The surface covered by the binder lay mainly on the helices of the target, a STAS/SEC14 domain-containing protein from Pontibacter, and extended to strand residues near its N-terminus. It presented a mixture of aliphatic, aromatic, polar and charged side chains. The binder was a helical miniprotein of 83 residues.

Target sequence: MEILKKDFATVTVFRDESLLEVTWHRQTSDEEFKEAFSLSLQTALVEELRYFLSDNSVGINLAIALQHWVSAYSSGIISNLKMERYARVVPPDAFQEVVSYKMYDCISQTDQNQLQFRVFYSKDEAYKWLLNGARQRA

Starting binder sequence: SKEEEEIEELLDILEKYIEDGPEVKEFIRKNKNNKKLRKYLRILLISYKSGVPPLVLVEILLVIVEKMSGVRGFLRRFRRRFR

Predicted starting complex, target first:
């Protein structure tokens, strides 16, 4: 079920897989990013979703202030989520990988739970890791 | 409490964007002792303080109300108005 469909992002819930997927389509403004990201996290909260995929294959960049916003916003919510695994797909780019893990490090300082975060260069590998042990494969 | 006052003020703001806003507020008031609803509204307040735009907060609030009410499609027409 698509809960957001904009030219900059699509947000989809796959209830059978307990998965929320964000696909970024182009570079966003800060407001555009906050819209899709906050809706995604709040939906994951309300629907009690276990798995989260952020598909950033297009390689959007987050300004430092927005990176801080992501970390602070997520830290205020993360302990209330049922989320177990979070995958981010990025282009094969060391900068994107470093930024992704840096934001997660800030979030994980407040999360005593078992949320696992990984970066991938392949959406197929991200799905395999996210849904390992989940009952979504026919 | 101060948190409860801030949530009420936020709901007053968001009500303006919802065609059946008073009905949404009444549902919330009738269910004020529900622990899940209180948690969702607290997180909604955090989102507001974090700079999430009002129209996005409305979408989130409608998801909350639909989930808590069990009435699928009750608020479906409001999402179309804000697309």
């Amino acid at each position: 079920m698509e809960i957001l469909k904009k030219d900059f992002a699509t947000v989809t819930v796959f209830r059978d897989e307990s998965l929320l997927e964000v696909t970024w389509h182009r570079q966003t403004s800060d407001e555009e990013f906050k819209e899709a990201f906050s809706l995604s996290l709040q939906t994951a909260l309300v629907e009690e979703l276990r798995y989260f995929l952020s598909d950033n294959s297009v390689g959007i960049n987050l300004a430092i202030a927005l990176q801080h916003w992501v970390s602070a916003y997520s830290s205020g919510i993360i302990s209330n989520l049922k989320m177990e695994r979070y995958a981010r797909v990025v282009p094969p780019d060391a900068f994107q990988e470093v930024v992704s893990y840096k934001m997660y490090d800030c979030i994980s300082q407040t999360d005593q739970n078992q949320l696992q975060f990984r970066v991938f260069y392949s959406k197929d590998e991200a799905y395999k890791w996210l849904l390992n042990g989940a009952r979504q494969r026919a | 409490s101060k948190e409860e006052e801030e949530i009420e003020e936020l709901l007053d703001i968001l009500e303006k964007y919802i065609e059946d806003g008073p009905e949404v507020k009444e549902f919330i008031r009738k269910n004020k002792n529900n622990k899940k609803l209180r948690k969702y509204l607290r997180i909604l307040l955090i989102s507001y303080k974090s700079g999430v735009p009002p129209l996005v907060l409305v979408e989130i609030l409608l998801v909350i109300v639909e989930k808590m009410s069990g009435v699928r499609g009750f608020l479906r027409r409001f999402r179309r108005r804000f697309r």

All structures and effects on binding described here were inferred by computation, not observed in experiments. Each design was compared with its parent, the best design up to that point. The starting binder could not be placed on the target with confidence.

Changing Val52 to Gln, in the binder loop between helices 3 and 4, was predicted to be harmful. A small hydrophobic side chain gave way to a longer, polar amide. Because neither design had a reliable bound position, contacts could not explain the difference. Val52 was retained.

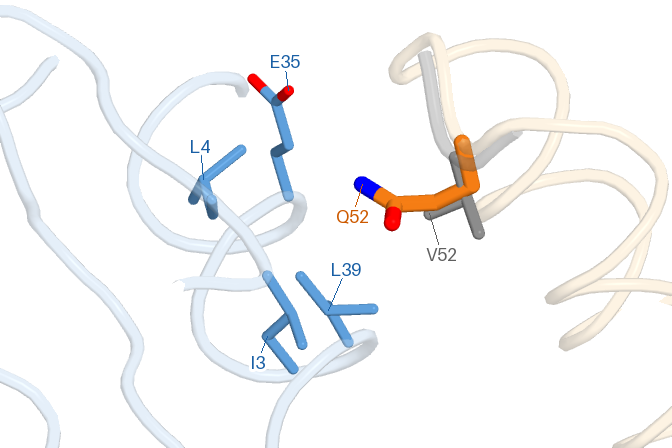
Val52 to Gln, with the old binder overlaid on the new pose, showing the old side chain in gray, the new one in orange and target Ile3, Leu4, Glu35 and Leu39 in blue. In every panel, a dashed line is a polar contact in that particular model; a bond that most other predictions lack is treated as absent in the text.

Ile43 to Val, in binder helix 3, was predicted to stabilize the complex greatly. The binder now adopted a well-defined position, with Val43 resting against target Gln42, Leu45, Ile77 and Asn80. Valine keeps the β-branching of isoleucine but is one carbon smaller, so the particular shape of isoleucine may have fitted poorly between these target helices. This design became the parent.

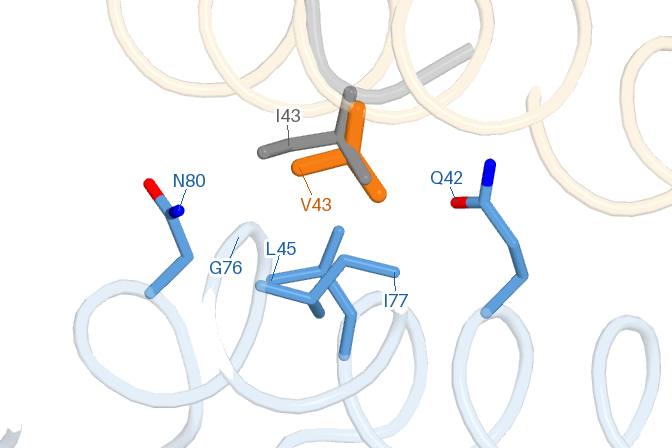
Ile43 to Val, with target Gln42, Leu45, Gly76, Ile77 and Asn80.

A large destabilization was predicted for Lys39 to Tyr, one turn earlier in helix 3. The parent's lysine lay against target Asn80, whereas the new design had no dependable placement. A rigid aromatic ring may have been harder to accommodate beside that polar residue than a flexible, charged chain. Lys39 was kept.

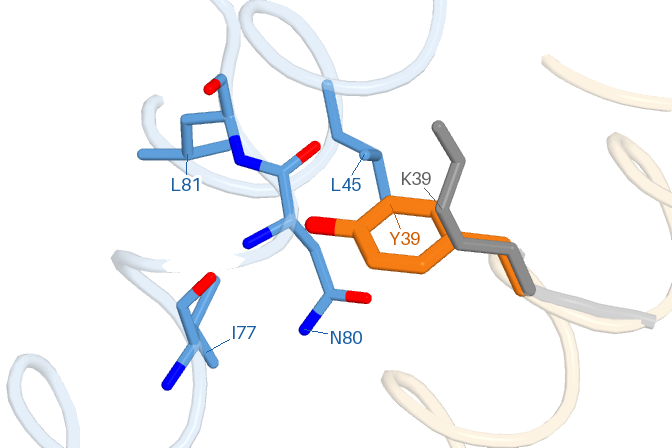
Lys39 to Tyr, overlaid on the parent's pose, with target Leu45, Ile77, Asn80 and Leu81.

The next design combined Val52 to Arg in the loop, Val56 to His in helix 4 and Arg83 to Asp at the C-terminus, and was predicted to be very harmful. In the parent, Val52 touched target Ser38, Val56 met target Glu35, and Arg83 only grazed target Leu4, Lys5 and Lys6. After the substitutions, the binding geometry became uncertain. Larger polar groups in place of the valines could have crowded the interface, but their effects could not be separated from the charge reversal. None was carried forward.

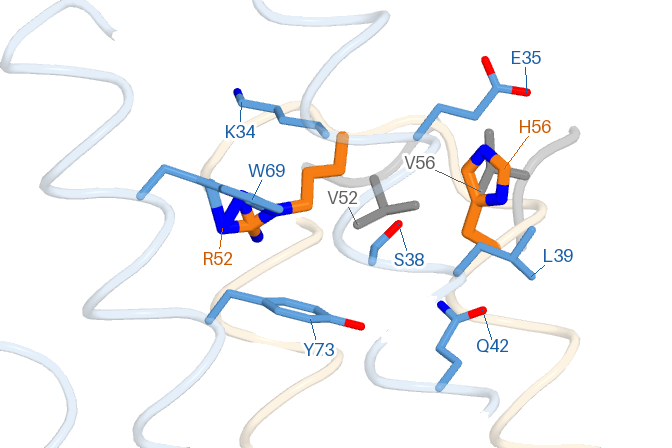
Val52 to Arg and Val56 to His, with target residues including Glu35, Ser38, Trp69 and Tyr73.

Ile46 to Glu, in helix 3, was predicted to destabilize the complex severely. Although the isoleucine made only marginal contact with target Gly76 and Ile77, its replacement left the binder without a convincing pose. That nonpolar patch probably offered little to compensate a carboxylate for the loss of surrounding water. The parent was unchanged.

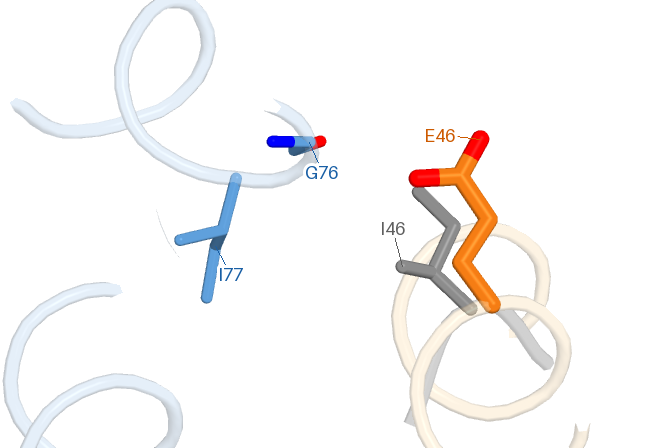
Ile46 to Glu beside target Gly76 and Ile77.

For Ser47 to Thr, also in helix 3, the prediction was a large stabilization. Serine had leaned on target Tyr73 and formed a hydrogen bond with it. Threonine preserved these interactions and also hydrogen-bonded to target Gln42. Nearby, binder Ile46 settled against target Ile77, while binder Ser50 and Val52 lost their packing on target Tyr73 and Ser38, respectively. The added methyl group may have held the hydroxyl in an orientation suited to both polar partners. Thr47 joined Val43 in the new parent.

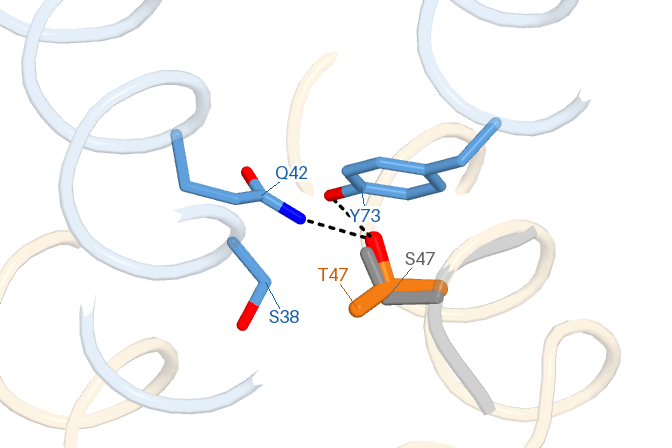
Ser47 to Thr, with target Ser38, Gln42 and Tyr73.

Ser50 to Met, toward the end of helix 3, was predicted to be harmless but of no clear benefit. The backbone hydrogen bond from this position to target Trp69 persisted. The methionine side chain spread over target Trp69, Ala72 and Tyr73, and binder Val52 also reached that tryptophan. The added contact brought no evident advantage, perhaps because ordering a flexible side chain offset it. Ser50 stayed.

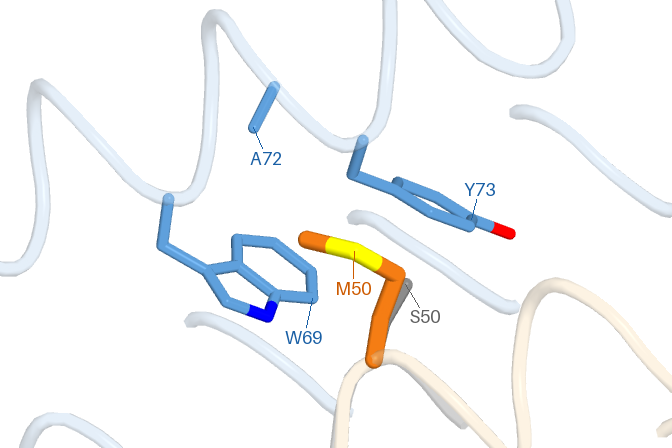
Ser50 to Met, with target Trp69, Ala72 and Tyr73.

Changing binder Ile46 to Phe left the predicted stability of the complex about the same. The ring lay on target Tyr73 and Gly76 instead of Ile77, and binder Ser50 regained contact with target Tyr73. Taken with the glutamate result, this exchange suggested that nonpolar character mattered more here than exact shape. The parent kept Ile46.

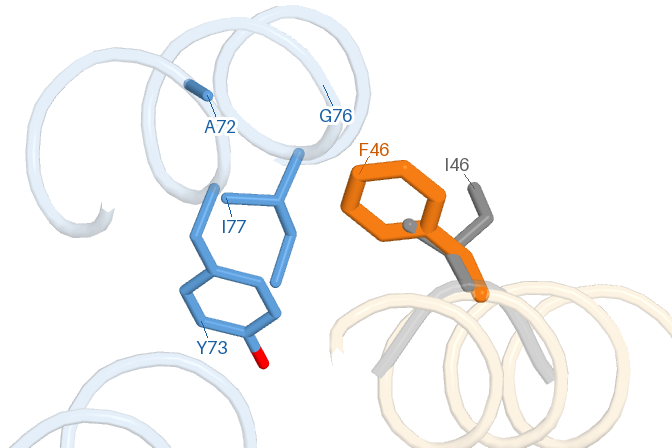
Ile46 to Phe, with target Ala72, Tyr73, Gly76 and Ile77.

In helix 4, Ile60 to Asp was predicted to destabilize the complex. Isoleucine had covered target Ser38, Leu39 and Gln42. Aspartate hydrogen-bonded to Ser38 and the Leu39 backbone but no longer packed against that leucine, and binder Val43 and Thr47 lost their hydrogen bonds to target Gln42. New contacts elsewhere, with target Glu31, Trp69 and Asn80, apparently did not repay these losses or the cost of placing a charge in the interface. The substitution was dropped.

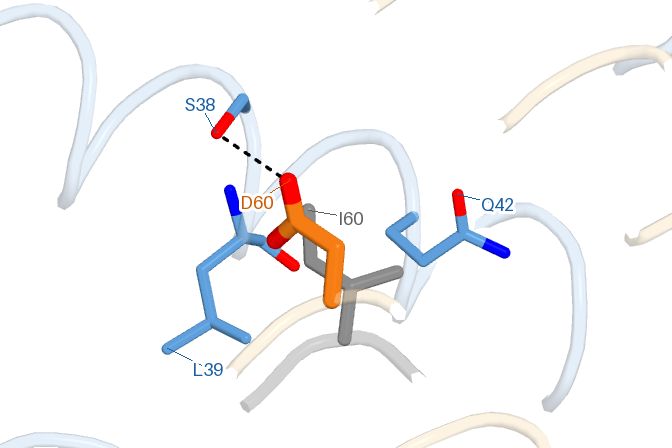
Ile60 to Asp, with target Ser38, Leu39 and Gln42.

Binder Val43 to Glu was predicted to be highly harmful. Valine had nestled among target Gln42, Leu45, Ile77 and Asn80, with its backbone hydrogen-bonded to Gln42. With glutamate, no trustworthy arrangement of the complex emerged. Burial of a charge between the target's leucine and isoleucine was a likely cause, and Val43 remained.

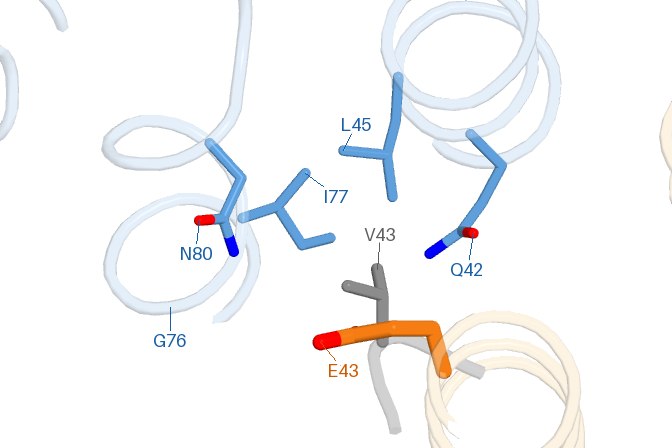
Val43 to Glu, with target Gln42, Leu45, Gly76, Ile77 and Asn80.

Together, Leu44 to Asp in helix 3 and Val56 to Ala and Ile60 to Val in helix 4 were predicted to destabilize the complex strongly. Asp44 formed a hydrogen bond with target Gln42, which leucine had only brushed, but binder Val43 and Thr47 lost theirs. Ala56 still met target Glu35, while Val60 kept target Leu39 and Gln42 and gave up Ser38. Binder Lys67 also ceased to pack against target Glu47. Competition for the glutamine and thinner hydrophobic packing were both plausible causes, though neither was isolated. The design was set aside.

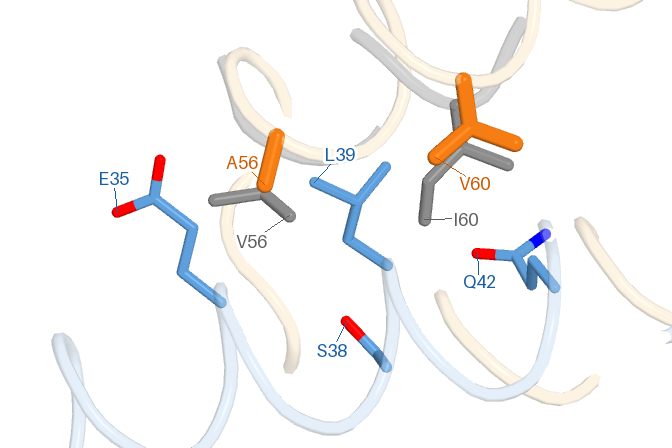
Ile60 to Val and Val56 to Ala, with target Glu35, Ser38, Leu39 and Gln42.

A harmful effect was predicted for Arg79 to Glu in helix 5. Arginine had hydrogen-bonded to the backbone of target Ile3, in the N-terminal strand, whereas glutamate made no lasting contact. Binder Lys67 also moved away from target Arg15 and lost its packing on Glu47. Unlike arginine, a carboxylate cannot donate a hydrogen bond to a backbone carbonyl, which may have released this edge of the interface. Arg79 was retained.

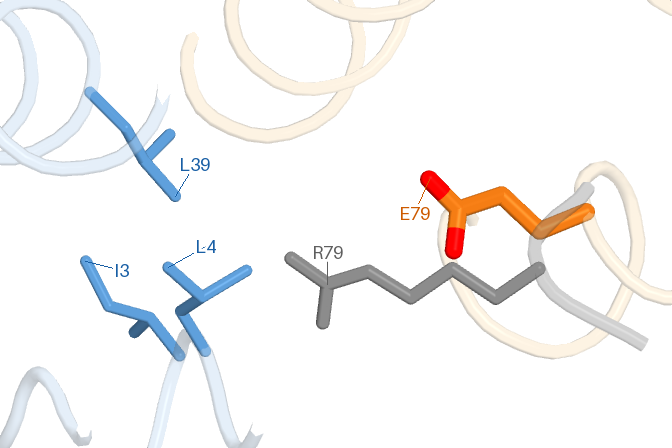
Arg79 to Glu, with target Ile3, Leu4 and Leu39.

Binder Ile60 to Lys was predicted to destabilize the complex greatly. Lysine maintained the packing on target Ser38, Leu39 and Gln42, and added hydrogen bonds to Ser38 and, through its backbone, to Gln42. However, binder Val43 lost both its packing and its hydrogen bond with that glutamine. Since either charge at position 60 disturbed these contacts, the site appeared to prefer a hydrophobic residue to extra polar bonds. Ile60 stayed in place.

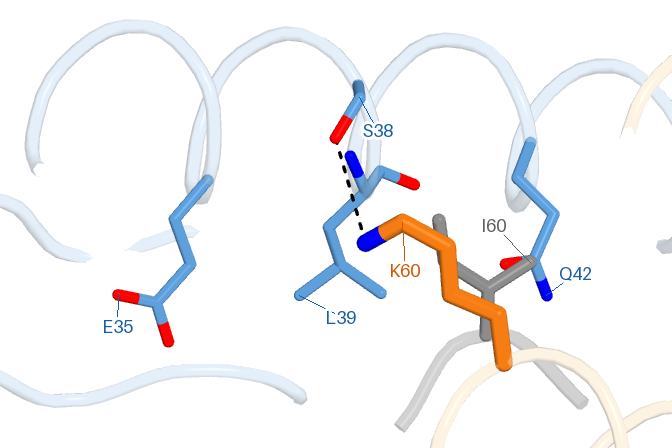
Ile60 to Lys, with target Glu35, Ser38, Leu39 and Gln42.

A design carrying Tyr40 to Leu and Val43 to Ile in helix 3, with Lys67 to Arg in helix 4, was predicted to be very harmful. Leu40 still lay on target Leu45 and Val46, and Arg67 preserved the salt bridge to target Glu47. Ile43 lacked valine's contact with target Asn80, and binder Ile46 parted from target Ile77. These modest shifts did not readily explain so large an effect. The earlier comparison at position 43 made isoleucine a suspect, but the other substitutions could have contributed. All were discarded.

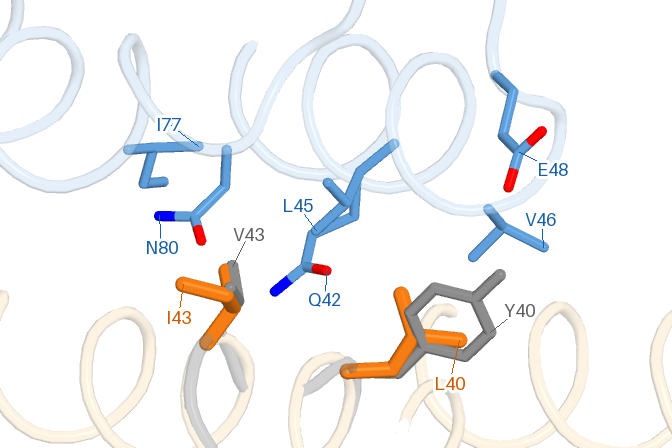
Val43 to Ile and Tyr40 to Leu, with target Gln42, Leu45, Val46, Glu48, Ile77 and Asn80.

Severe destabilization was predicted when binder Thr47 was changed to Phe. The substitution removed the hydroxyl that had linked target Gln42 and Tyr73, and the binder could no longer be positioned reliably. A site that accepted serine and threonine was probably too confined and polar for a phenyl ring. Thr47 was kept.

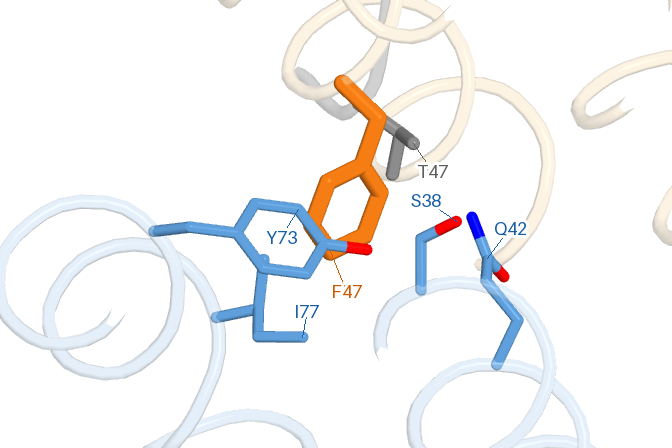
Thr47 to Phe, overlaid on the parent's pose, with target Ser38, Gln42, Tyr73 and Ile77.

Combining Val43 to Met, Thr47 to Phe and Arg79 to Ile in the binder was predicted to be highly harmful. The original residues had supplied packing around target Leu45 and Ile77 and hydrogen bonds to target Gln42, Tyr73 and Ile3. The new design lacked a credible binding mode. Phe47 alone had been enough to produce such a result, so little could be inferred about Met43 or Ile79. The parent was retained.

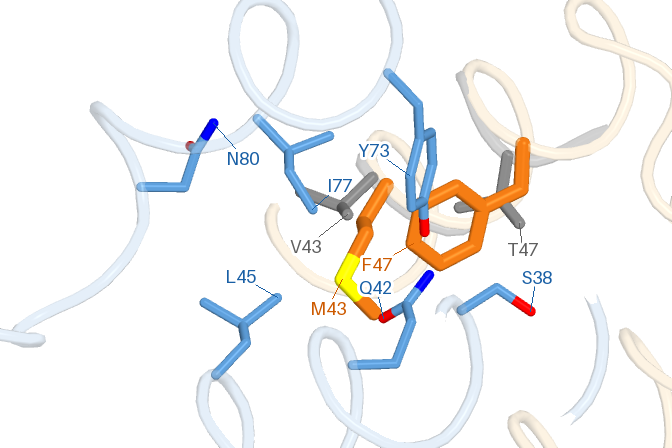
Thr47 to Phe and Val43 to Met, overlaid on the parent's pose, with target residues including Gln42, Leu45, Tyr73 and Ile77.

Gly21 to Ile in a binder loop, together with Val43 to Phe and Ile46 to Phe in helix 3, was predicted to stabilize the complex. Position 21 had no persistent target contact before or after. Phe43 packed against target Leu45, Ile77 and Asn80 without valine's contacts to Gln42, and Phe46 lay on target Tyr73 and Gly76 instead of Ile77. Binder Ser50 and Val63 gained contact with target Tyr73 and Thr43, respectively, while binder Lys36 lost its salt bridge to target Glu48. Because Phe46 alone had been neutral, the gain may have come from Phe43 or from the rings acting together, although an indirect effect of Ile21 could not be excluded. All three substitutions were kept.

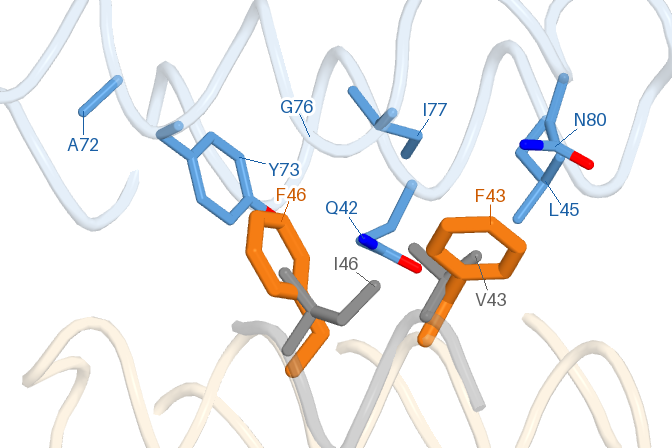
Val43 to Phe and Ile46 to Phe, with target residues including Leu45, Tyr73, Gly76, Ile77 and Asn80.

This design was the best overall, differing from the start by Gly21 to Ile, Ile43 to Phe, Ile46 to Phe and Ser47 to Thr. Its interface was modelled with confidence, and its complex was predicted to be far more stable than that of the starting binder.

Final binder sequence: SKEEEEIEELLDILEKYIEDIPEVKEFIRKNKNNKKLRKYLRFLLFTYKSGVPPLVLVEILLVIVEKMSGVRGFLRRFRRRFR

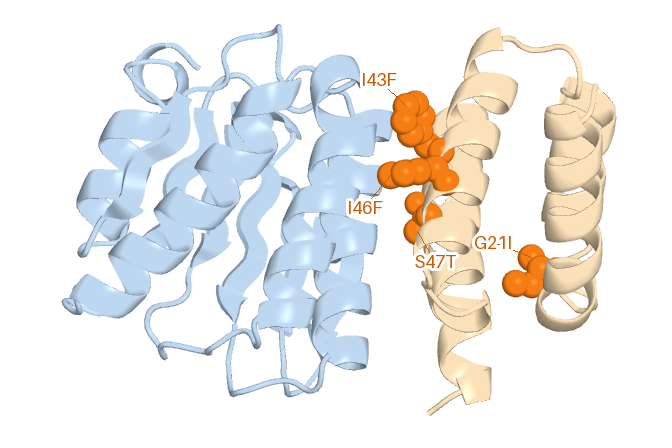
The whole final complex, with the target in pale blue, the binder in pale orange and the side chains that differ from the start as orange spheres.

Overall, the predictions favored an interface carried by binder helices 3 and 4, with hydrophobic packing around a small polar center. At that center, binder Thr47 hydrogen-bonded to target Gln42 and Tyr73. Binder position 43 called for a nonpolar side chain against target Leu45 and Ile77, and shape seemed to matter more than size, since valine and phenylalanine both appeared in improved designs while isoleucine fared poorly. Position 46 accepted isoleucine or phenylalanine near target Gly76, and position 60 did best with isoleucine across target Ser38, Leu39 and Gln42. At the periphery, binder Arg79 was preferred to glutamate beside the backbone of target Ile3. Binder Tyr40, Val56 and Lys67 also contacted the target, but were never varied alone. The predictions disfavored acidic residues at binder positions 43 and 46, either charge at 60, tyrosine in place of Lys39 and a bulky ring at 47. Added hydrogen bonds brought no predicted benefit in designs that placed a charge beside target Gln42 and disrupted the existing contacts there.